# An Antibody Interface on the Sulfur Carrier Protein ThiS

A loop phenylalanine is the most distinctive residue of this site on ThiS, a gammaproteobacterial sulfur carrier protein. Its aromatic ring lies near a nonpolar patch of beta strand, flanked by polar and acidic residues. The binder is an antibody Fv. All structures and binding outcomes described here are computational estimates, and none has been measured.

Target sequence: MEVLVNGETKQVSSDTLQSLLKELAFEGDFAVAVNSEFVPRSLYAEQAIQSGDQIDVLSPIAGG

Starting design: VH: EVQLVQSGAEVKKPGESLKISCKGSGYSDDSPGFAWVRQMPGKGLEWMGMILEEYGATRYSPSFQGQVTISADKSITTAYLQWSSLKASDTAMYYCARGLGSAVLQLQYWGQGTLVTVSS VL: DIVMTQTPLSSPVTLGQPASISCRSSQSLVNSNGTNLLSWLQQRPGQPPRLLIYKASNRVSGVPDRFSGSGAGTDFTLKISRVEAEDVGVYYCMQGFTSSATFGGGTKVEIK

In silico complex, binder last:
Amino acid sequence: MEVLVNGETKQVSSDTLQSLLKELAFEGDFAVAVNSEFVPRSLYAEQAIQSGDQIDVLSPIAGG
Amino acid sequence: EVQLVQSGAEVKKPGESLKISCKGSGYSDDSPGFAWVRQMPGKGLEWMGMILEEYGATRYSPSFQGQVTISADKSITTAYLQWSSLKASDTAMYYCARGLGSAVLQLQYWGQGTLVTVSS
Amino acid sequence: DIVMTQTPLSSPVTLGQPASISCRSSQSLVNSNGTNLLSWLQQRPGQPPRLLIYKASNRVSGVPDRFSGSGAGTDFTLKISRVEAEDVGVYYCMQGFTSSATFGGGTKVEIK
């Protein structure tokens, strides 16, 4: 499926936020919003991902 | 109920450092963090960046990346905006803002502003 | 960065008459759920900004119903059905797409 990650189109096979973050190799402490709604870390495994979803990953301190 | 109280006005000289603060209170649930907004005299609003204090996660506007540091102390629900070396062009009103619930950049709550004047 | 273009720069209106403010983005602001990530802010003279409208058309609780937002994609409008004296100020659109923000240049509403 195809999703937007930080504004870039990515082809992914994952259907949950947790698996998507692992597939794309995000590491460290980050915050995530799906379709402009913040998702607590405790809910990553339960957050479904659909084609066309907008995934925003905010990294610590490094800035972007 | 929710309040954002900013530190007082500052008068500085070019080259000096400065750290201003924004303290939130009445905060009860999932926080979308703090945003910082600049308004130069007689000009419009400029988004500088944001911090999600619970996570220490930041995002900066490209125009401000490397120009300022946004930080927070989540134990006292306080965000900071910091310059290592002020310029005269940093003279502006600086606002902090906070979103509502889990919605990113839905900036419902605003501080009163901190006027920073940088002149020789 | 997404550029937000706001017109008019100044909108002098007669008390009780409507005002209409336009905002155009350089990119579509619609996400996969069909949500338009566009906000409208009001800044009264000498005051901090205040959120009026979020997600293009949703009024914040406590905002009078004479304020309405509409539009989609790249073109958005804020309307004030009957301008009151307290509506004087500068209005800004703001995009929040990809958890990054930019503002329009502002529209000054004033009573003539």

Numbering is sequential along each chain and follows no antibody scheme. Binder residues carry HC (heavy chain) or LC (light chain), and unprefixed residues belong to ThiS. Each variant is made from, and compared with, the best design so far, called the baseline.

## CDR-L1 and the CDR-H2 arginine

The first variant, HC Asp30Gly/LC Ser32Trp, is expected to be a weaker binder than the starting design. HC Asp30, in CDR-H1, has no lasting contact with ThiS, whereas LC Ser32, in CDR-L1, hydrogen bonds to Asn35, Asp53 and the Gly52 backbone. The variant cannot be placed reliably on the target. An indole is probably too bulky for this polar niche, although the glycine may also loosen CDR-H1.

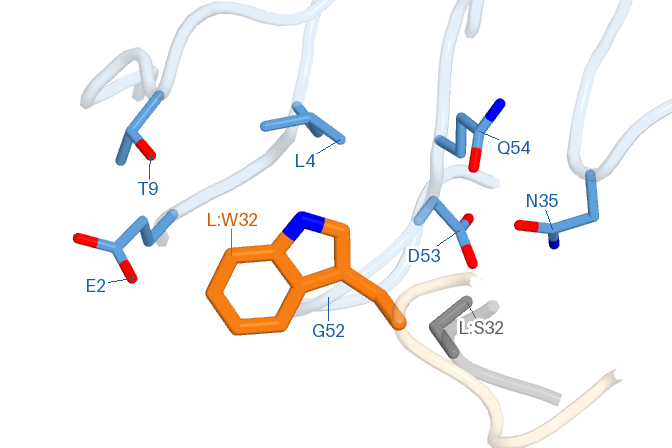
LC Ser32Trp near Asn35, Gly52 and Asp53, with the old side chain in gray, the new one in orange and target residues in blue. Each close-up shows one of several predicted models, with close polar atoms joined by dashes; the text counts only contacts that most of the models share.

Predicted affinity is lower for HC Arg59Thr/LC Phe97Tyr. In the baseline, HC Arg59 of CDR-H2 lies against Leu58 and hydrogen bonds to Asn6 and the Val57 backbone, while LC Phe97 of CDR-L3 rests on Gln54. No dependable model of the new complex emerges. Threonine presumably lacks the arginine's reach, but its effect cannot be separated from the tyrosine's.

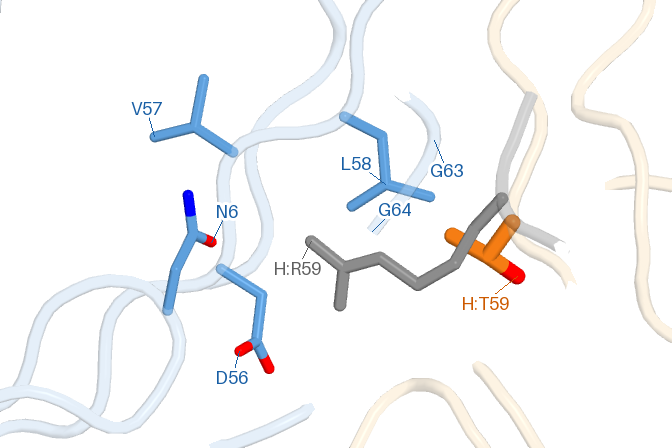
HC Arg59Thr beside Asn6, Asp56, Val57 and Leu58.

HC Arg59His, made alone, is computed to be unfavorable. Its binding geometry is uncertain, but the loss now belongs to one position. Arginine offers a long aliphatic stem to Leu58 and hydrogen bond donors to Asn6 and Val57, a combination that a compact imidazole seems unable to reproduce.

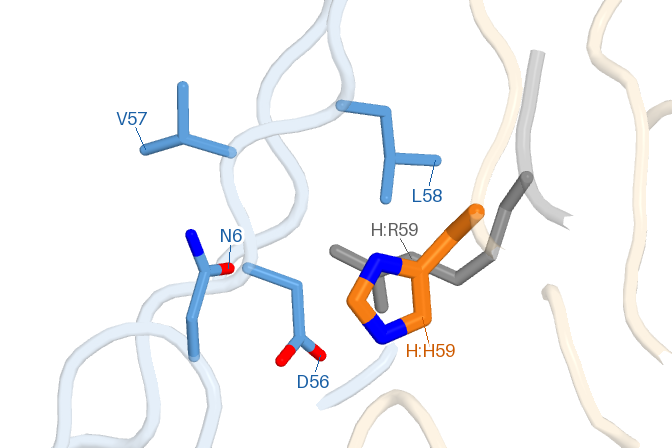
HC Arg59His with Asn6, Asp56, Val57 and Leu58.

## The CDR-H2 tyrosine

HC Tyr55Trp/HC Ala103Pro brings a predicted loss. HC Tyr55 sits against Ala31 and the helical Arg41, while HC Ala103, in CDR-H3, only grazes Ser36 and Glu37. With no trustworthy structure for the variant, the cause stays open: the larger ring may crowd its site, or proline may distort CDR-H3.

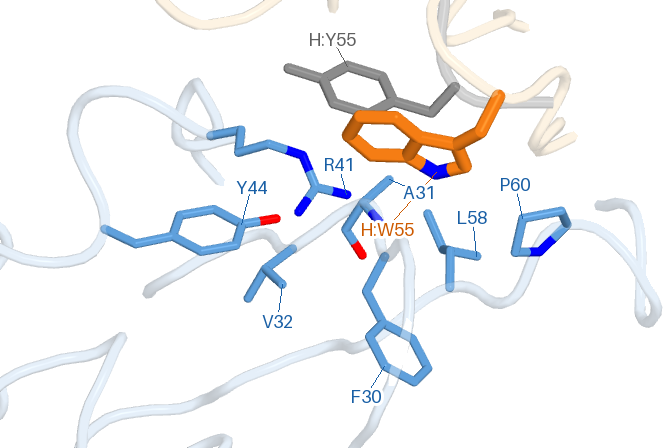
HC Tyr55Trp among Phe30, Ala31, Arg41 and Tyr44.

The pair HC Tyr55Phe/LC Asn33Thr is predicted to be harmful. The first replacement removes the hydroxyl from the ring beside Ala31 and Arg41, and the second puts a branched side chain where LC Asn33 meets Asn35. Both are modest changes, yet the complex is no longer modelled with confidence. The hydroxyl may matter, though this pair does not isolate it.

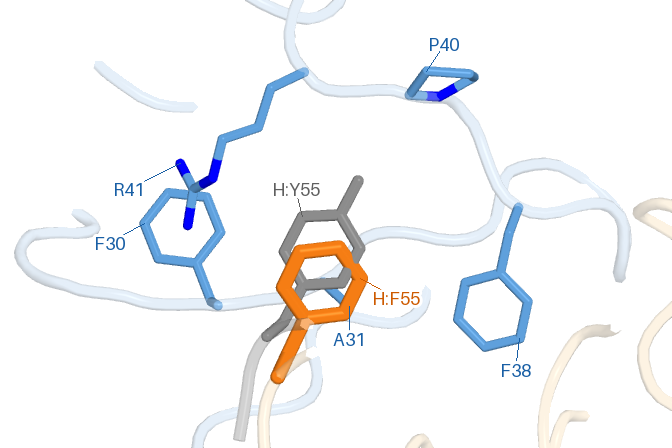
HC Tyr55Phe near Ala31, Phe38 and Arg41.

With HC Tyr55Leu/LC Ser99Asn, the antibody is expected to bind more weakly. Leucine gives up the flat aromatic face presented to Ala31 and Arg41. Asparagine enlarges a CDR-L3 residue that hydrogen bonds to Asp56 through both backbone and side chain. The new contacts cannot be read reliably, so either could be responsible, and the starting design remains the baseline.

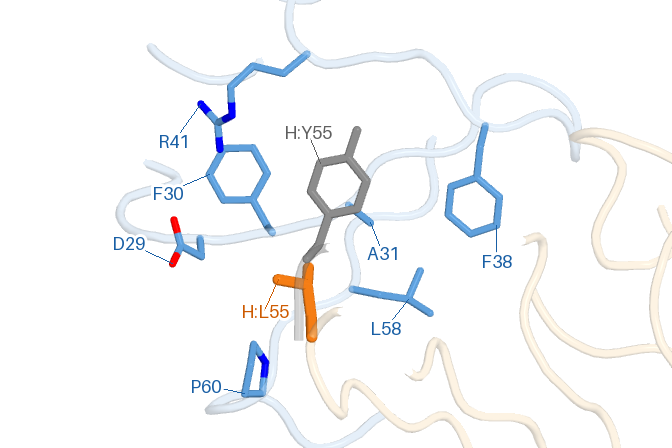
HC Tyr55Leu with Ala31, Phe38, Arg41 and Leu58.

## The third CDRs and the surface around Phe38

HC Ser102Lys/LC Ser99Val produces a large predicted gain and becomes the baseline. In CDR-H3, the lysine keeps the main-chain hydrogen bond to Phe38 and trades the serine's bond to Glu37 for packing against Pro40, with no salt bridge appearing. In CDR-L3, the valine stays against Asp56 but loses the hydrogen bonds to it.

Elsewhere, LC Ser32 settles against Asp53 and LC Asn33 bonds to Gln50, while LC Leu37 and LC Phe97 ease away from Ser36 and Gln54, respectively. Added nonpolar surface and a reseated light chain may outweigh the lost bonds, but neither replacement can be credited alone.

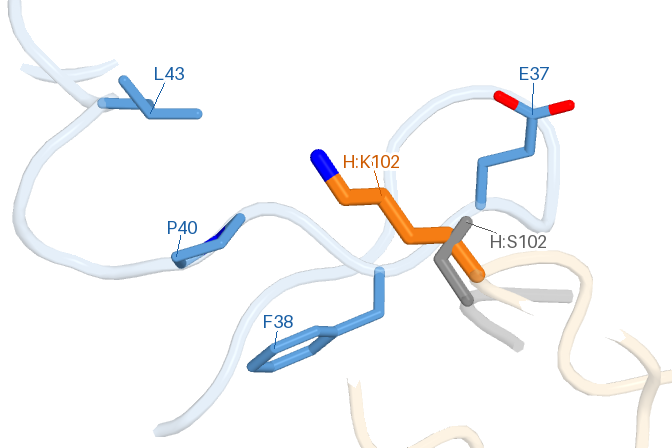
HC Ser102Lys beside Glu37, Phe38 and Pro40.

Predicted affinity is far lower for HC Met50Trp/HC Val104His. In the baseline, HC Met50 of CDR-H2 touches Leu58, and HC Val104 of CDR-H3 lies against Ser36 and pairs with its backbone. The variant has no well-defined binding mode. Both replacements introduce rigid rings, which plausibly overfill a close-fitting region.

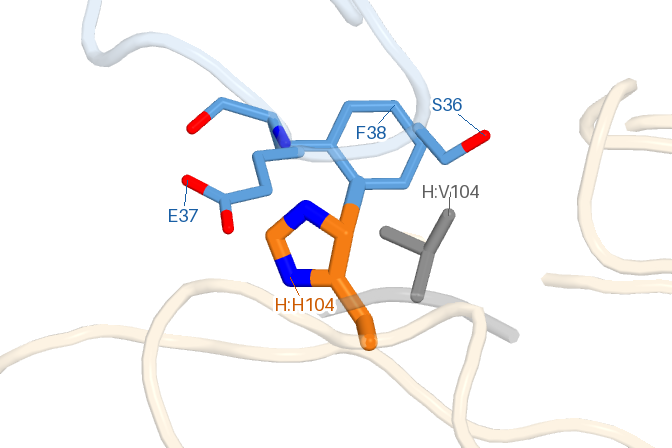
HC Val104His next to Ser36, Glu37 and Phe38.

HC Leu52Val/LC Gly96Lys is computed to be unfavorable. The valine, in CDR-H2, retains the leucine's contact with Phe38 and adds Ala31, while the lysine, in CDR-L3, preserves the glycine's backbone hydrogen bond to Ser36. HC Tyr55 also reaches Phe30, HC Ala57 meets Ser59, and the LC Phe97 backbone bonds to Gln54. These added contacts do not explain the loss.

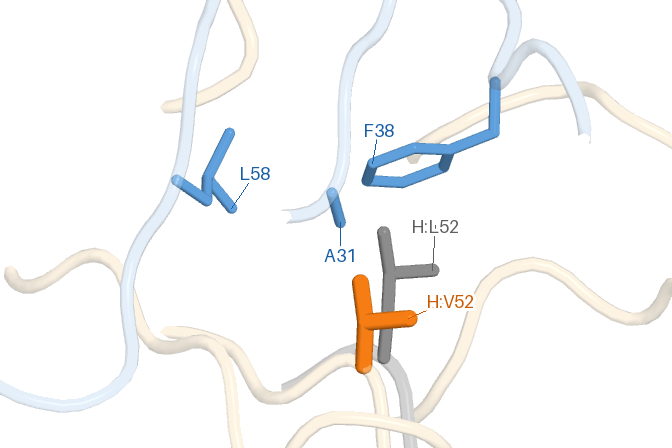
HC Leu52Val with Ala31, Phe38 and Leu58.

A predicted loss follows from LC Leu37His/LC Phe97Gln. Both original residues are only marginally in contact in this baseline, whereas the histidine packs against Ser36 and the glutamine's backbone hydrogen bonds to it. LC Lys55 also forms a salt bridge with Glu37. However, LC Ser32 loses its packing with Asp53 and LC Asn33 its bond to Gln50, suggesting that the new contacts come at the expense of CDR-L1.

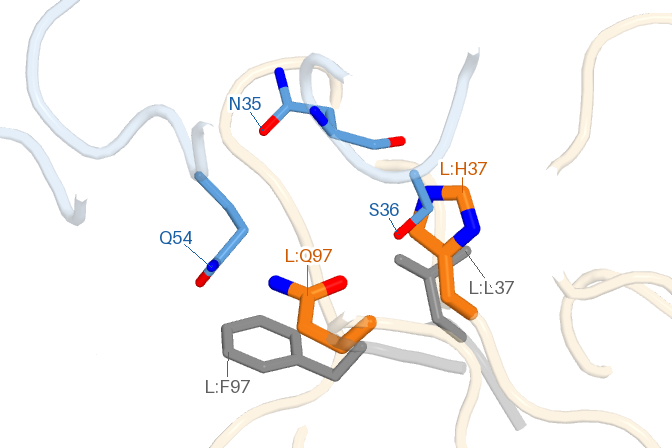
LC Leu37His/LC Phe97Gln near Asn35, Ser36 and Gln54.

The single replacement LC Ala101Asn is predicted to be very harmful. Neither residue at this CDR-L3 position makes persistent contact with ThiS, yet the heavy chain's contacts shift. HC Val104 loses its backbone pairing and packing with Ser36, which HC Leu105 now touches, and Phe38 exchanges HC Tyr55 for HC Met50 and HC Val104. The larger polar side chain probably acts indirectly, by disturbing how the binding loops fit together.

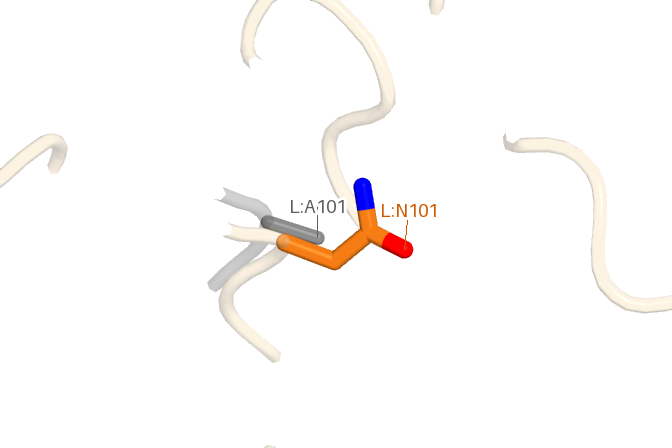
LC Ala101Asn, with no target residue close enough to be drawn.

LC Val99Ala is expected to be a weaker binder. Alanine still touches Asp56 and restores the backbone hydrogen bond to it. Packing also returns between HC Val104 and Phe38, LC Leu37 and Ser36, and LC Phe97 and Gln54, while the bond from LC Asn33 to Gln50 disappears. The predictions thus prefer valine to alanine here, perhaps because its bulk helps seat the light chain.

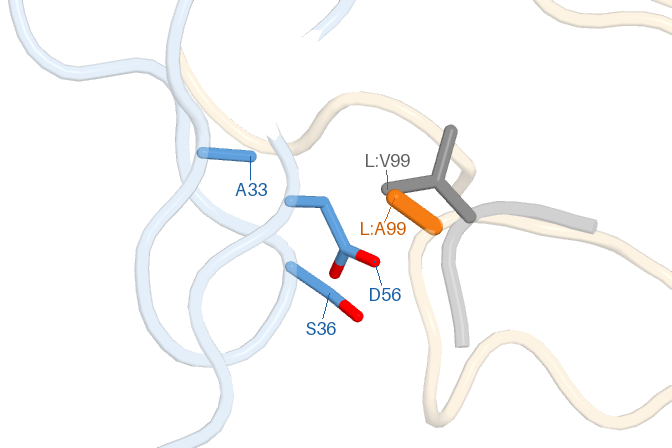
LC Val99Ala with Ala33, Ser36 and Asp56.

## The edges at Ile61 and Gln50

HC Gly56Met/HC Val104Ser gives a large predicted loss. The methionine, in CDR-H2, keeps the main-chain bond to Ile61 and adds packing against it. The serine, however, loses the valine's backbone bond to Ser36 and scarcely reaches that residue. HC Tyr55 also parts from Phe38, and LC Asn33 from Gln50. Loss of the Ser36 pairing, also seen with LC Ala101Asn, is a likely cause, though replacing the glycine may carry its own cost.

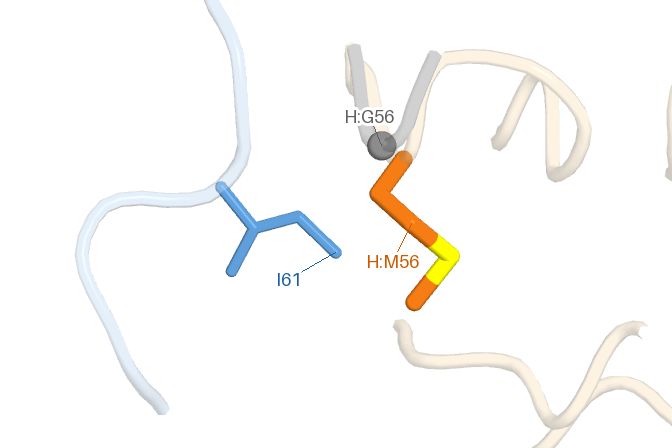
HC Gly56Met beside Ile61.

On its own, LC Asn33Thr lowers predicted affinity. The asparagine hydrogen bonds to Gln50 in the baseline, whereas threonine merely brushes it, and a new contact between HC Val104 and Phe38 does not compensate. The amide apparently spans a gap that the shorter threonine cannot.

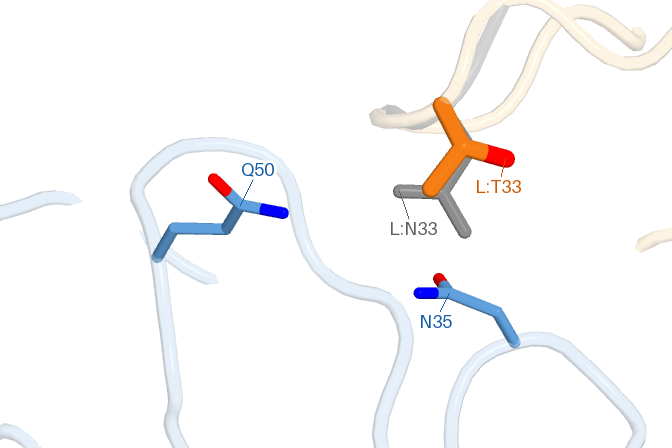
LC Asn33Thr near Asn35 and Gln50.

The combination HC Leu105Ile/LC Ser32Ala is computed to be unfavorable. Alanine remains against Asp53 but forfeits the serine's hydrogen bonds to Asn35 and Asp53 and its contact with Gly52. In CDR-H3, isoleucine loses the leucine's faint touch on Ser36, and HC Val104 shifts its packing from Ser36 to Phe38. The missing hydroxyl is the simplest explanation, although it is not tested alone.

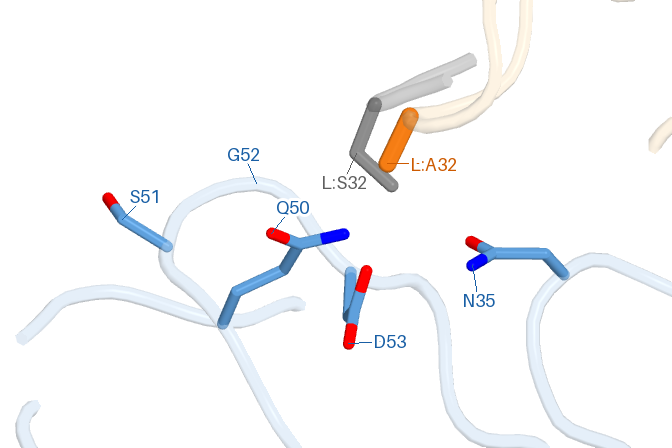
LC Ser32Ala among Asn35, Gln50, Gly52 and Asp53.

## CDR-H2 over Ala31 and Leu58

HC Gly56Trp/HC Ala57Glu is expected to be a much weaker binder. In the baseline, these small residues pair with the Ile61 backbone and lie against Leu58, respectively. The variant cannot be positioned with any certainty. A bulky ring in the turn and a carboxylate beside a hydrophobic side chain could each prevent so close an approach.

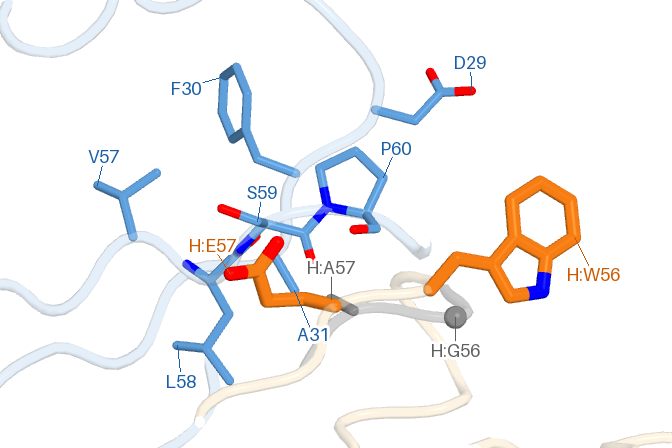
HC Gly56Trp/HC Ala57Glu laid onto the baseline's pose, near Phe30, Ala31, Leu58 and Pro60.

For HC Tyr55Asn/HC Arg59Tyr, predicted affinity is much lower. In this baseline, HC Tyr55 contacts Ala31, Phe38 and Arg41 and hydrogen bonds to the Arg41 backbone, while HC Arg59 adds a salt bridge with Asp56 to its original contacts. The variant yields no reliable arrangement. Removing the ring from one site and the charge from the other presumably weakens both, consistent with the earlier variants at these positions.

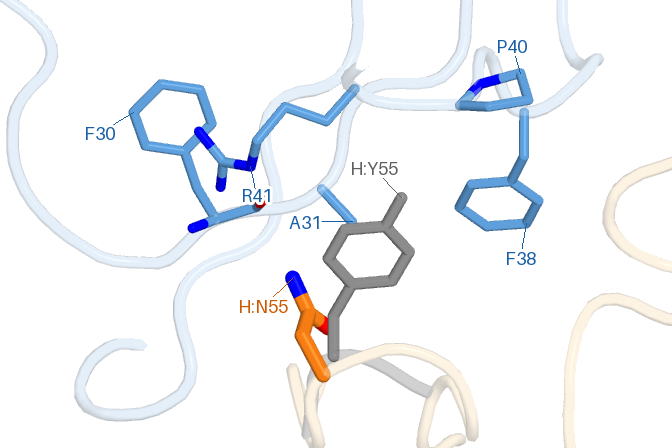
HC Tyr55Asn with Ala31, Phe38 and Arg41.

HC Leu52Ile is predicted to be helpful and is carried forward. Isoleucine keeps the contact with Phe38 and extends to Ala31, while HC Pro32 now meets Phe38 and HC Ala57 reaches Phe30. Since the two side chains are isomers, the gain probably reflects shape. Valine also reaches Ala31, so that earlier variant's loss may stem from its smaller size or from the accompanying LC Gly96Lys.

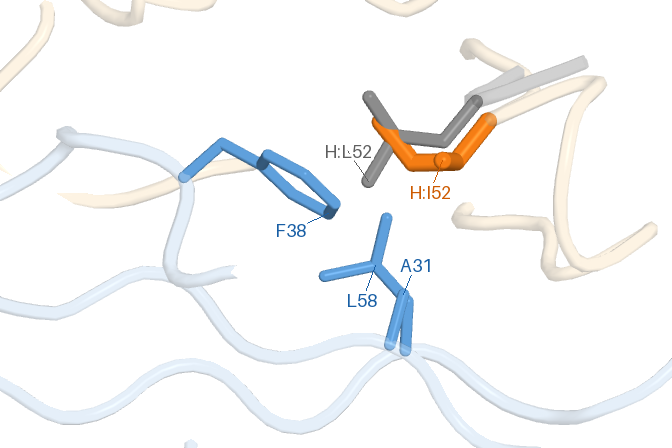
HC Leu52Ile with Ala31, Phe38 and Leu58.

## The interface as a whole

The best design overall is HC Leu52Ile/HC Ser102Lys/LC Ser99Val. Its interface is modelled with confidence, and it is expected to be a far stronger binder than the starting design.

Final design: VH: EVQLVQSGAEVKKPGESLKISCKGSGYSDDSPGFAWVRQMPGKGLEWMGMIIEEYGATRYSPSFQGQVTISADKSITTAYLQWSSLKASDTAMYYCARGLGKAVLQLQYWGQGTLVTVSS VL: DIVMTQTPLSSPVTLGQPASISCRSSQSLVNSNGTNLLSWLQQRPGQPPRLLIYKASNRVSGVPDRFSGSGAGTDFTLKISRVEAEDVGVYYCMQGFTVSATFGGGTKVEIK

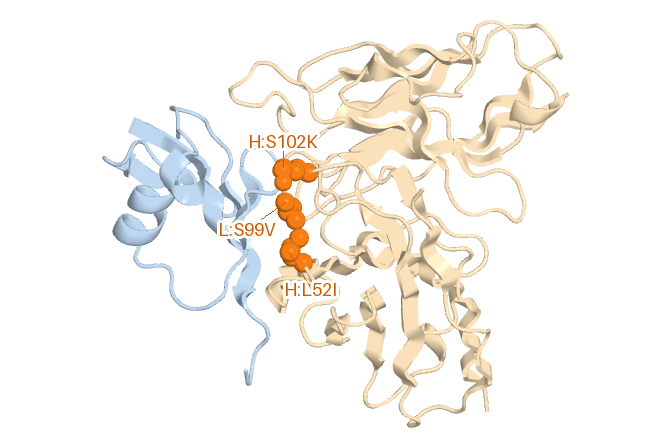
The final complex, with ThiS in pale blue, the binder in pale orange and the side chains that differ from the start as orange spheres.

The predictions favor a binder that covers Phe38, Ala31 and Leu58 with well-fitted nonpolar surface, supplied by HC Met50, HC Ile52, HC Ala57 and the ring of HC Tyr55. Beside this patch, they favor the long, cationic HC Arg59, which links Asn6, Asp56 and Val57. Main-chain hydrogen bonds hold the modelled loops in place, joining HC Gly56 to Ile61, HC Thr58 to Ser59, HC Lys102 to Phe38 and HC Val104 to Ser36. HC Lys102 and LC Val99 are favored as a pair, with the valine against Asp56 and Leu58. The polar edge at Asn35, Gln50 and Asp53 suits small hydrogen-bonding residues, namely LC Ser32 and LC Asn33.

The predictions argue against replacing HC Tyr55 or HC Arg59, shortening LC Asn33 or LC Val99, and placing asparagine at LC position 101. On the evidence of paired replacements, they also discourage bulky rings at HC positions 50, 56 and 104 or LC position 32, and an acid at HC position 57. Extra contacts alone do not ensure a predicted gain, particularly when they come at the cost of the backbone pairing with Ser36.